# Designing a nanobody against a Sulfolobaceae metallopeptidase

The target is a metallopeptidase from Sulfolobaceae: MRMRKLKLVCNEKINLMPSFGIMTDIVTEELKEELRKKLGREIPNVSVEFVNYLPPQVLAYVRANDYTIYVNYEQYMRAKRMGYEYEYLYVILLHEYLHVVGIADEREVRRIDLEMVRDKFGENSTAYKIALNLADPRDIYLNESQRLGGKPNTFM

The starting nanobody, numbered sequentially along its chain: QWQLVESGGGLVQAGGSLRLSCTASGRTISTNAMGWYRQTAGNEREWVAYISRRGSTDYADSVKGRFTISRDNAKNTVYLQMNSLKPEDTAVYYCAAYEYYGGSDYGIPREISWGQGTPVTVSS

Modelled complex:
Amino acid sequence: MRMRKLKLVCNEKINLMPSFGIMTDIVTEELKEELRKKLGREIPNVSVEFVNYLPPQVLAYVRANDYTIYVNYEQYMRAKRMGYEYEYLYVILLHEYLHVVGIADEREVRRIDLEMVRDKFGENSTAYKIALNLADPRDIYLNESQRLGGKPNTFM
Amino acid sequence: QWQLVESGGGLVQAGGSLRLSCTASGRTISTNAMGWYRQTAGNEREWVAYISRRGSTDYADSVKGRFTISRDNAKNTVYLQMNSLKPEDTAVYYCAAYEYYGGSDYGIPREISWGQGTPVTVSS
Repeated sequence: MRMRKLKLVCNEKINLMPSFGIMTDIVTEELKEELRKKLGREIPNVSVEFVNYLPPQVLAYVRANDYTIYVNYEQYMRAKRMGYEYEYLYVILLHEYLHVVGIADEREVRRIDLEMVRDKFGENSTAYKIALNLADPRDIYLNESQRLGGKPNTFM
Repeated sequence: QWQLVESGGGLVQAGGSLRLSCTASGRTISTNAMGWYRQTAGNEREWVAYISRRGSTDYADSVKGRFTISRDNAKNTVYLQMNSLKPEDTAVYYCAAYEYYGGSDYGIPREISWGQGTPVTVSS
């Protein structure tokens, strides 16, 4: 299977085997339905594209006015080789989907992400550990006026 | 709303050095991780260097040991020092700012903002 990005500023898409497309379709359709039930409204479709131009510290991103989720290919492949492809995609794509559906409050996004992941995979799961590292609220509220309770875990 | 403006590009002989600057206006960079990318004619834009809010750095393998990213938050500017330049380094160089949720330096940025680019040509 061959995927191309038509934007001149955007990078060459990595040619993908059909199995990559199937897993992202499974996860995005599952998330769409789960979010429809949770939010009680129509949920837009998203596209997922794997890109090779991101630094290791950037797992994924979205652009304004664009319902495409851009996923760091090398970080995804690391998760896949470690045996947690589904969990990784679920957590990463859920996080971006919450922004796509217009939840602007970062604390709320992180709370919902953690709740859905815990409910689906459990607190002892790899998925929950991934979600905790992405959704540590102490980075939002750590400023000069607050005491630190502990450091968040990072994959840096 | 902010703007990123690159400068310092130009023509240089192989083996030479250049220092690129990227100055932000409209917002401070102190709460952002920053990066440099480059794009050659007929090719895709590629990541070159990354610097966290706290100054931790990472580099693409092709430039490791030759390029150094640094930041000066007081001047709202990030730099790319390019040494031992090769013809393969010829590209348009772009500055990037990463906005992470909660001021993080890792994971999923809400947005990546781009500069307009500064061309670098390395002659043999």

All structures and binding effects described here are computed predictions, not laboratory measurements.

## CDR3 and the target's loop and helices

Q: Binder D105 only grazes target Q57 and M156. Does D105F improve binding, or is it a liability?

A: It's a predicted liability, so the starting sequence remains the working design. The candidate cannot be placed reliably on the target. A bulky ring may fit poorly at this edge of the interface.

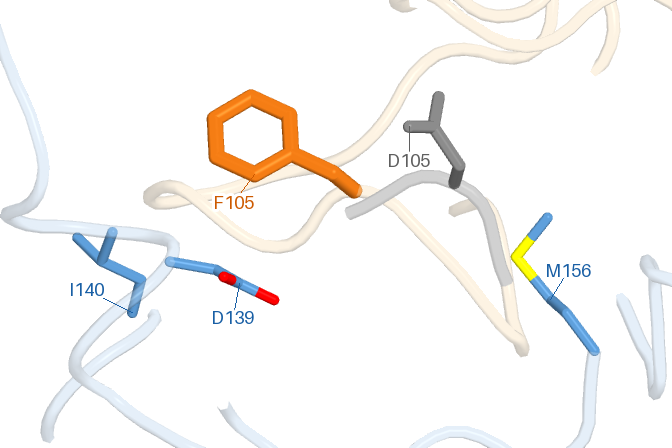
D105F laid onto the earlier pose, with the old side chain gray, the new one orange, and target D139, I140 and M156 blue. Each close-up shows one of several predicted models, with close polar atoms joined by dashes; the text follows the consensus of the predictions, so the two can differ.

Q: Say we engineer E111R into the binder, where the glutamate makes no lasting target contact. Gain, loss, or no real change?

A: No real change is predicted, and E111 stays. The binder shifts, but arginine finds no stable partner either, which probably explains why reversing the charge matters little.

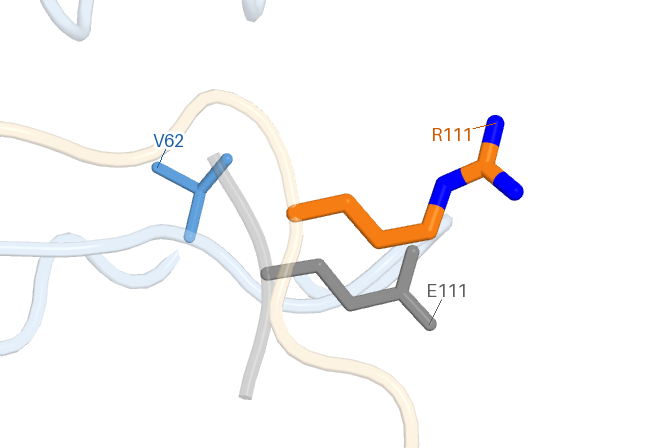
E111R, shown with target V62.

Q: Binder G102 brushes target R110. Does G102S confer improved recognition of the target?

A: No; predicted recognition is unaffected, so glycine remains. Serine makes the same glancing contact, and its hydroxyl seems to add nothing.

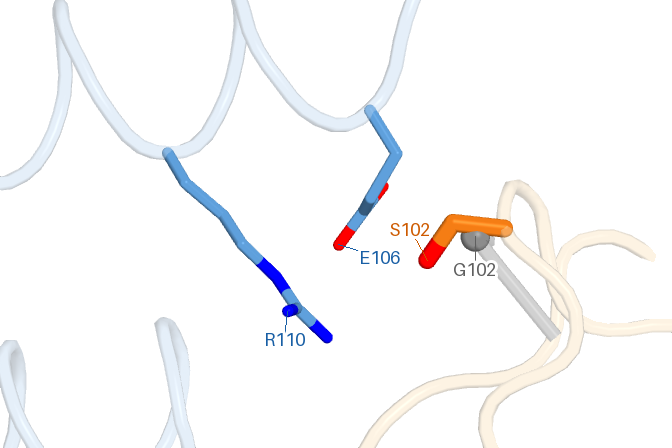
G102S with target E106 and R110, the old binder laid onto the new pose.

Q: Binder Y106 rests against target Q57, L59 and M156. Does the nanobody bind better with Y106Q?

A: No, it is predicted to bind worse, and Y106 stays. No dependable binding arrangement emerges. Flexible, polar glutamine probably cannot replace the ring's broad packing surface.

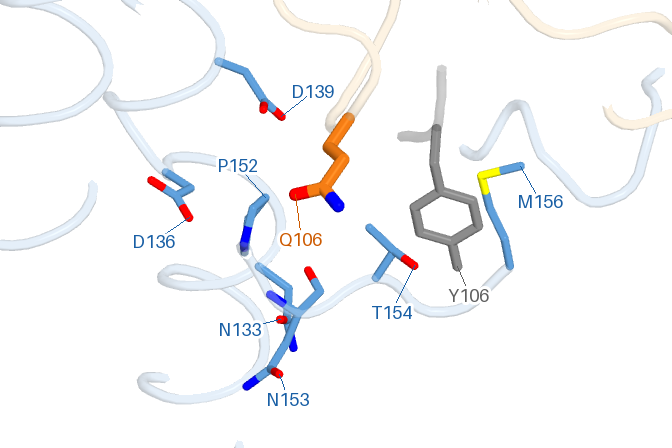
Y106Q laid onto the earlier pose, with target residues including N133, D136, D139 and M156.

Q: Binder I108 nestles among target A60, I92, H95, E96 and L134. Is the interaction likely to be reinforced by I108F?

A: Yes, it is predicted to be reinforced, and this candidate becomes the working design. Phenylalanine keeps those contacts and adds target L59. As the binder shifts, its G107 gains a backbone hydrogen bond with target A60, while its Y100 loses one to the backbone of target Q57. The larger ring probably fills this mostly helical pocket more fully.

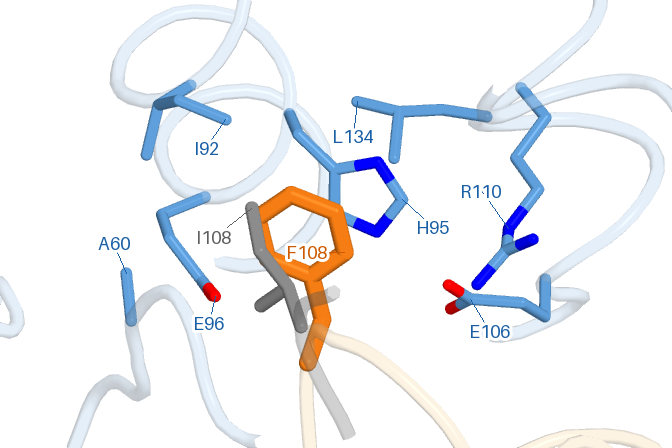
I108F among target residues including A60, I92, H95, E96 and L134.

Q: Binder P109 lies against target V58 and Y61. Does P109H improve binding, or is it a liability?

A: It's a severe predicted liability and is dropped. The modelled complex is too uncertain to give contacts, but histidine may be too large or polar for this spot.

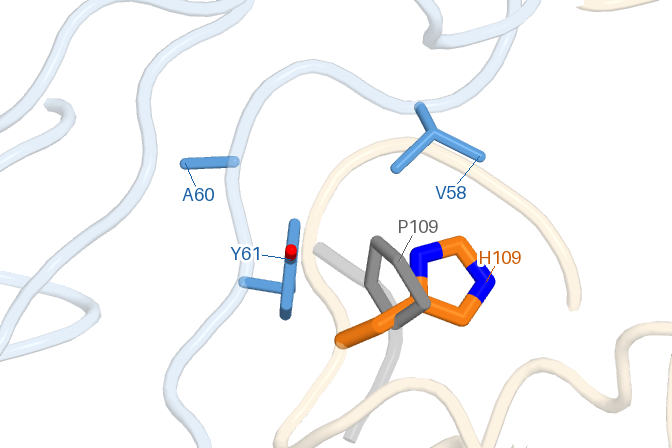
P109H with target V58, A60 and Y61.

Q: Say we engineer P109Y instead, replacing the same proline beside target V58 and Y61. Gain, loss, or no real change?

A: A large predicted loss, so proline stays. Again the binder has no convincing placement. Together, the histidine and tyrosine results suggest too little room for an aromatic ring.

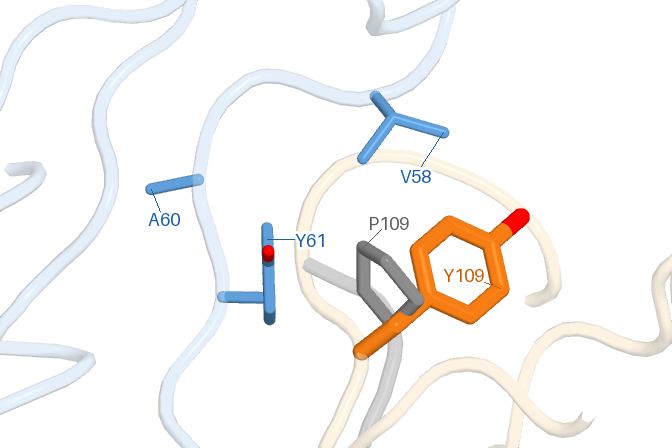
P109Y with target V58, A60 and Y61.

Q: Binder Y101 leans on target H99 and E106. Does Y101D confer improved recognition?

A: No, predicted recognition worsens, and the mutation is discarded. The binder moves, and aspartate only skims target E106. It is probably too short to reach target H99, and its negative charge may repel the glutamate.

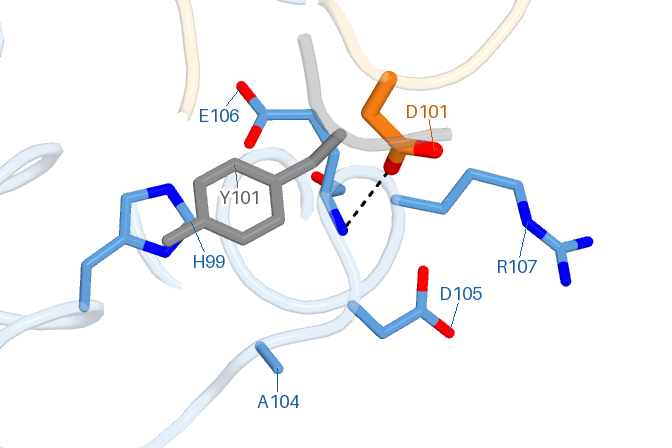
Y101D with target H99, A104, D105, E106 and R107.

## CDR2 and CDR3 side chains

Q: Binder S52, in CDR2, hydrogen-bonds to target E144. Does the nanobody bind better with S52K?

A: No, predicted binding is about the same, and serine stays. In a shifted pose, lysine lacks that bond and lightly touches target Q57, suggesting the bond contributes little.

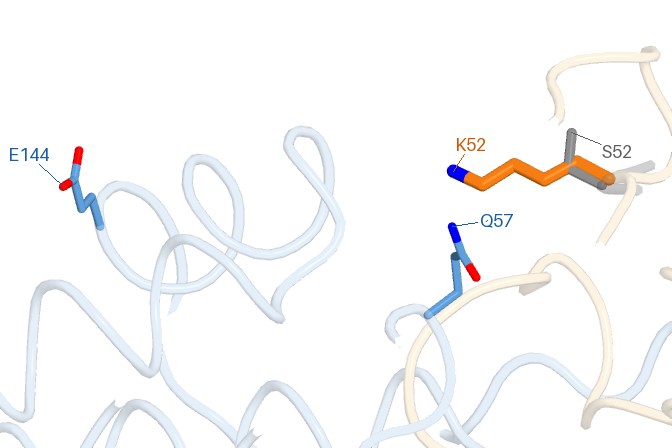
S52K with target Q57 and E144.

Q: Binder F108 sits among target L59, A60, I92, H95, E96 and L134. Is the interaction likely to be reinforced by F108R?

A: No, it is predicted to be badly undermined, and F108 stays. No trustworthy complex emerges. Burying a charge among largely nonpolar side chains is probably costly, even with target E96 nearby.

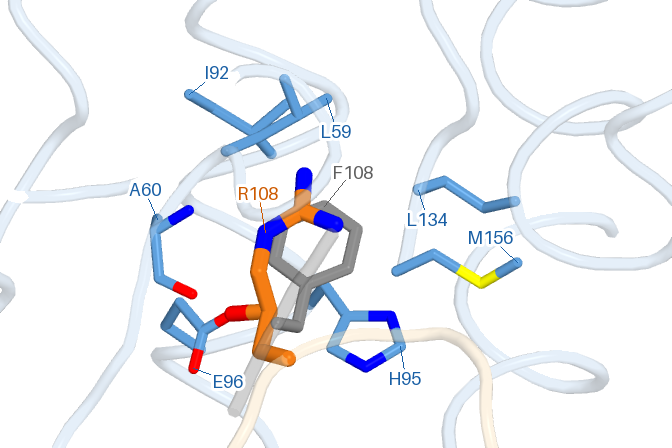
F108R with target residues including L59, I92, H95, E96 and L134.

Q: Binder R54, in CDR2, has no consistent contact with the target. Does R54V improve binding, or is it a liability?

A: Neither; it's predicted to be neutral and is not kept. Valine also finds no lasting partner. The pose shifts, and binder Y106 trades target Q57 for P137, apparently an even exchange.

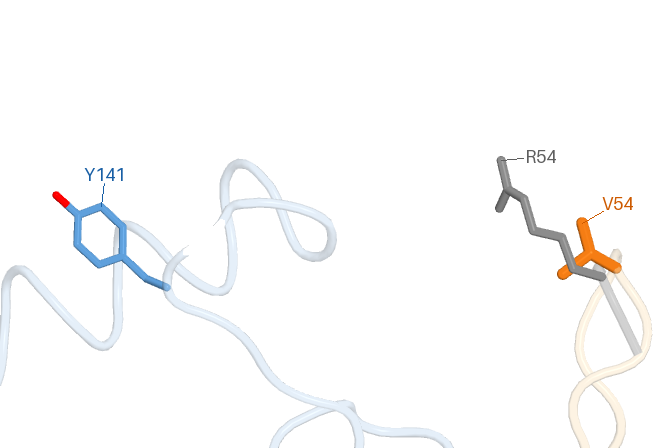
R54V, shown with target Y141.

Q: Binder Y98, in CDR3, presses against target P55 and V58. Say we engineer Y98L. Gain, loss, or no real change?

A: A predicted loss, so tyrosine stays. Leucine scarcely reaches either residue. The binder resettles with its framework Y37 against target P55 and its W47 against target Y53 and L54, but this seems not to make up for the missing ring.

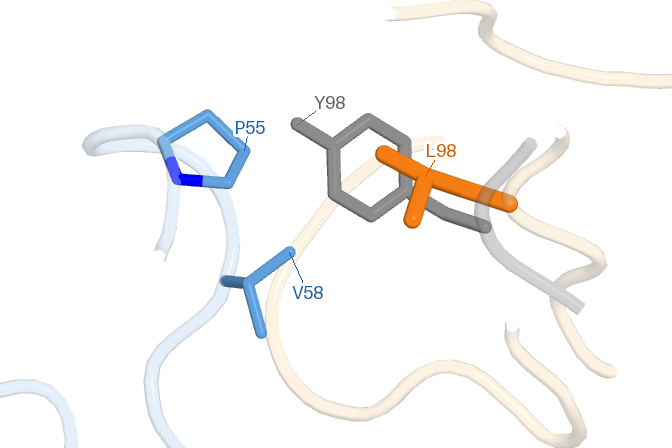
Y98L with target P55 and V58.

Q: Binder Y101 contacts target H99 and E106. Does Y101R confer improved recognition?

A: Yes, predicted recognition improves, and Y101R joins I108F in the working design. Arginine lies against target H99 and hydrogen-bonds to it. In the adjusted pose, binder framework residue E44 also hydrogen-bonds to target N52. Unlike aspartate, a long, positive side chain plausibly suits a site near acidic E106 of the target.

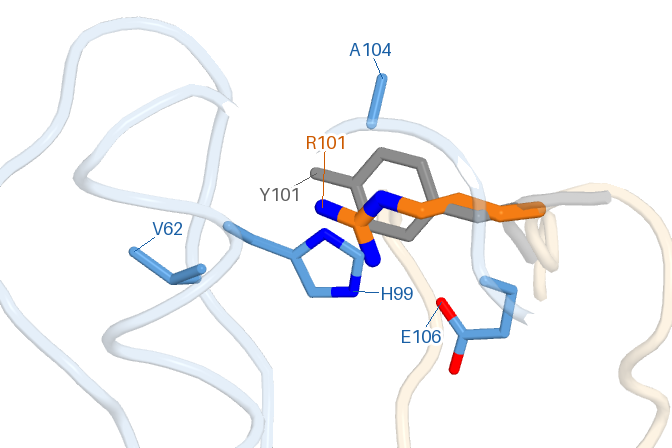
Y101R with target V62, H99, A104 and E106.

Q: Binder F108 touches target L59, A60, I92, H95, E96 and L134. With R101 now in place, does the nanobody bind better with the reversion F108I?

A: No, it is predicted to bind far worse, so phenylalanine stays. Isoleucine loses target L59, and the pose shifts. Binder Y37, E44 and S104 lose hydrogen bonds to target Y53, N52 and R110, respectively. Binder W47 and Y100 gain bonds to the target backbone at Y53 and Q57, and binder R101 forms a salt bridge with target E106. These gains apparently cannot replace the fuller pocket and the pose it supports.

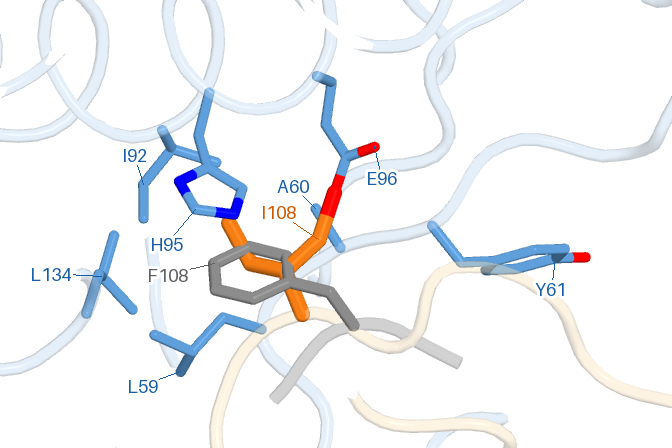
F108I with target residues including L59, A60, I92, H95 and L134.

Q: Binder D58, in CDR2, hydrogen-bonds to target Q57. Is the interaction likely to be reinforced by D58K?

A: No, it is expected to be undermined, and aspartate stays. Lysine still touches target Q57, but the hydrogen bond is gone. The glutamine may need an acceptor here, which lysine's side chain cannot supply.

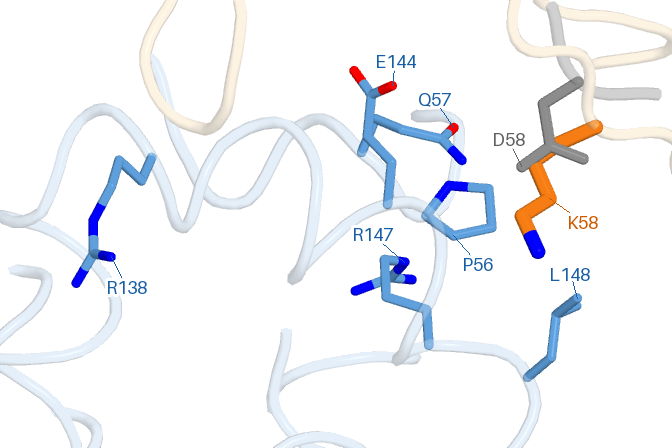
D58K with target residues including P56, Q57, R138 and R147.

## CDR3 around target A60

Q: Binder F108 occupies the pocket of target L59, A60, I92, H95, E96 and L134. In a binder carrying R101, does F108R improve binding, or is it a liability?

A: It's again a severe predicted liability and is rejected. The binder's placement is once more uncertain, supporting the idea that arginine suits this pocket poorly in either background.

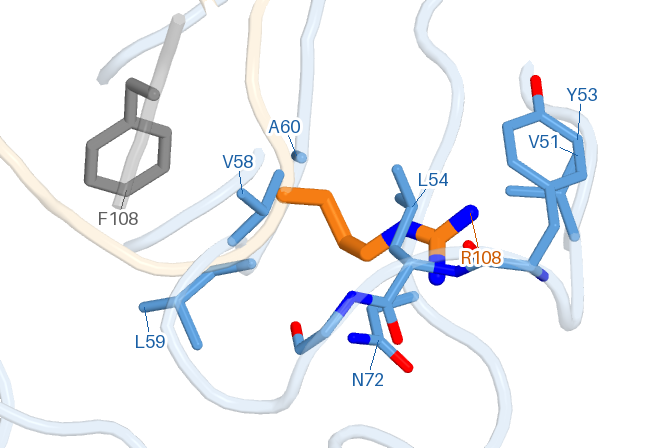
F108R laid onto the earlier pose, with target residues including Y53, L54, V58, L59 and A60.

Q: Binder P109 sits against target V58 and Y61. Say we engineer P109V. Gain, loss, or no real change?

A: A predicted gain, and P109V enters the working design. Valine keeps both contacts and adds a backbone hydrogen bond with target A60. The likely reason is that valine has the backbone NH that proline lacks, while being more compact than histidine or tyrosine.

The pose also shifts. Binder Y100 regains its bond to the backbone of target Q57 and meets target V58, and binder R101 bonds to the backbone of target V62. Binder S104 loses its bond to target R110, and binder F108 leaves target L59.

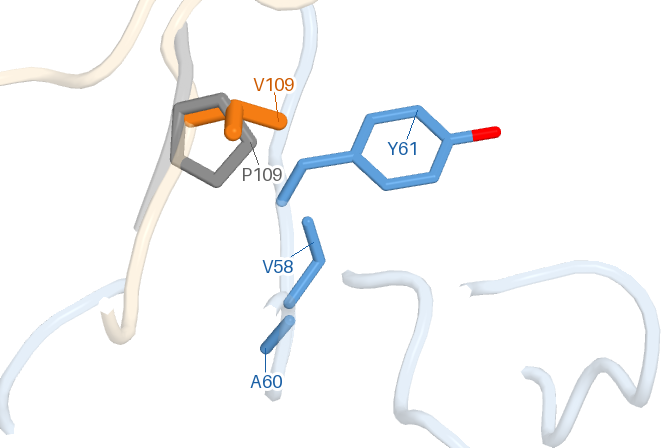
P109V with target V58, A60 and Y61.

## The whole interface

The best design carries Y101R, I108F and P109V, and is predicted to bind far better than the start, with a confidently modelled interface.

Its sequence: QWQLVESGGGLVQAGGSLRLSCTASGRTISTNAMGWYRQTAGNEREWVAYISRRGSTDYADSVKGRFTISRDNAKNTVYLQMNSLKPEDTAVYYCAAYEYRGGSDYGFVREISWGQGTPVTVSS

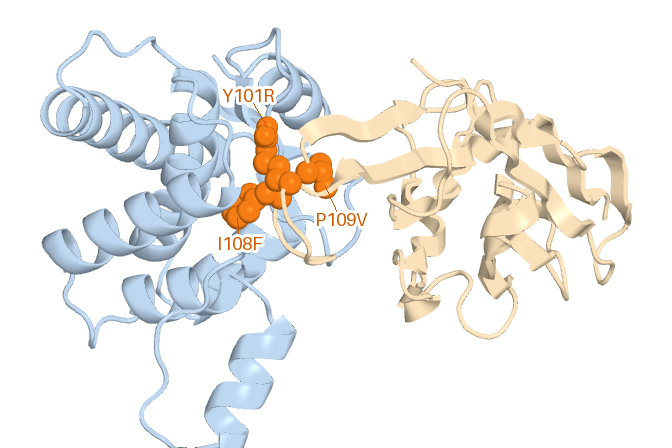
The final complex, with the target pale blue, the binder pale orange, and the side chains changed by Y101R, I108F and P109V as orange spheres.

The predictions favor a CDR3 that pairs its backbone with the target's Q57–A60 loop, through binder G107 and V109. Position 108 does best with phenylalanine, set against target A60, I92, H95, E96 and L134. Position 109 favors a compact, nonpolar residue with a free backbone NH, and position 101 a long, positive hydrogen-bond donor near target H99 and E106.

Around this core, the predictions favor keeping the binder's aromatic Y98 and Y106 against the target loop, and binder D58 as a hydrogen-bond partner for target Q57. Framework residues Y37, E44, W47 and W114 also meet the target's N52–P56 stretch, though no mutation tests them.

In the binder, the predictions disfavor arginine or a return to isoleucine at 108, aromatic rings at 109, phenylalanine at 105, aspartate at 101, lysine at 58, leucine at 98 and glutamine at 106. The mutations tried at 52, 54, 102 and 111 make little predicted difference.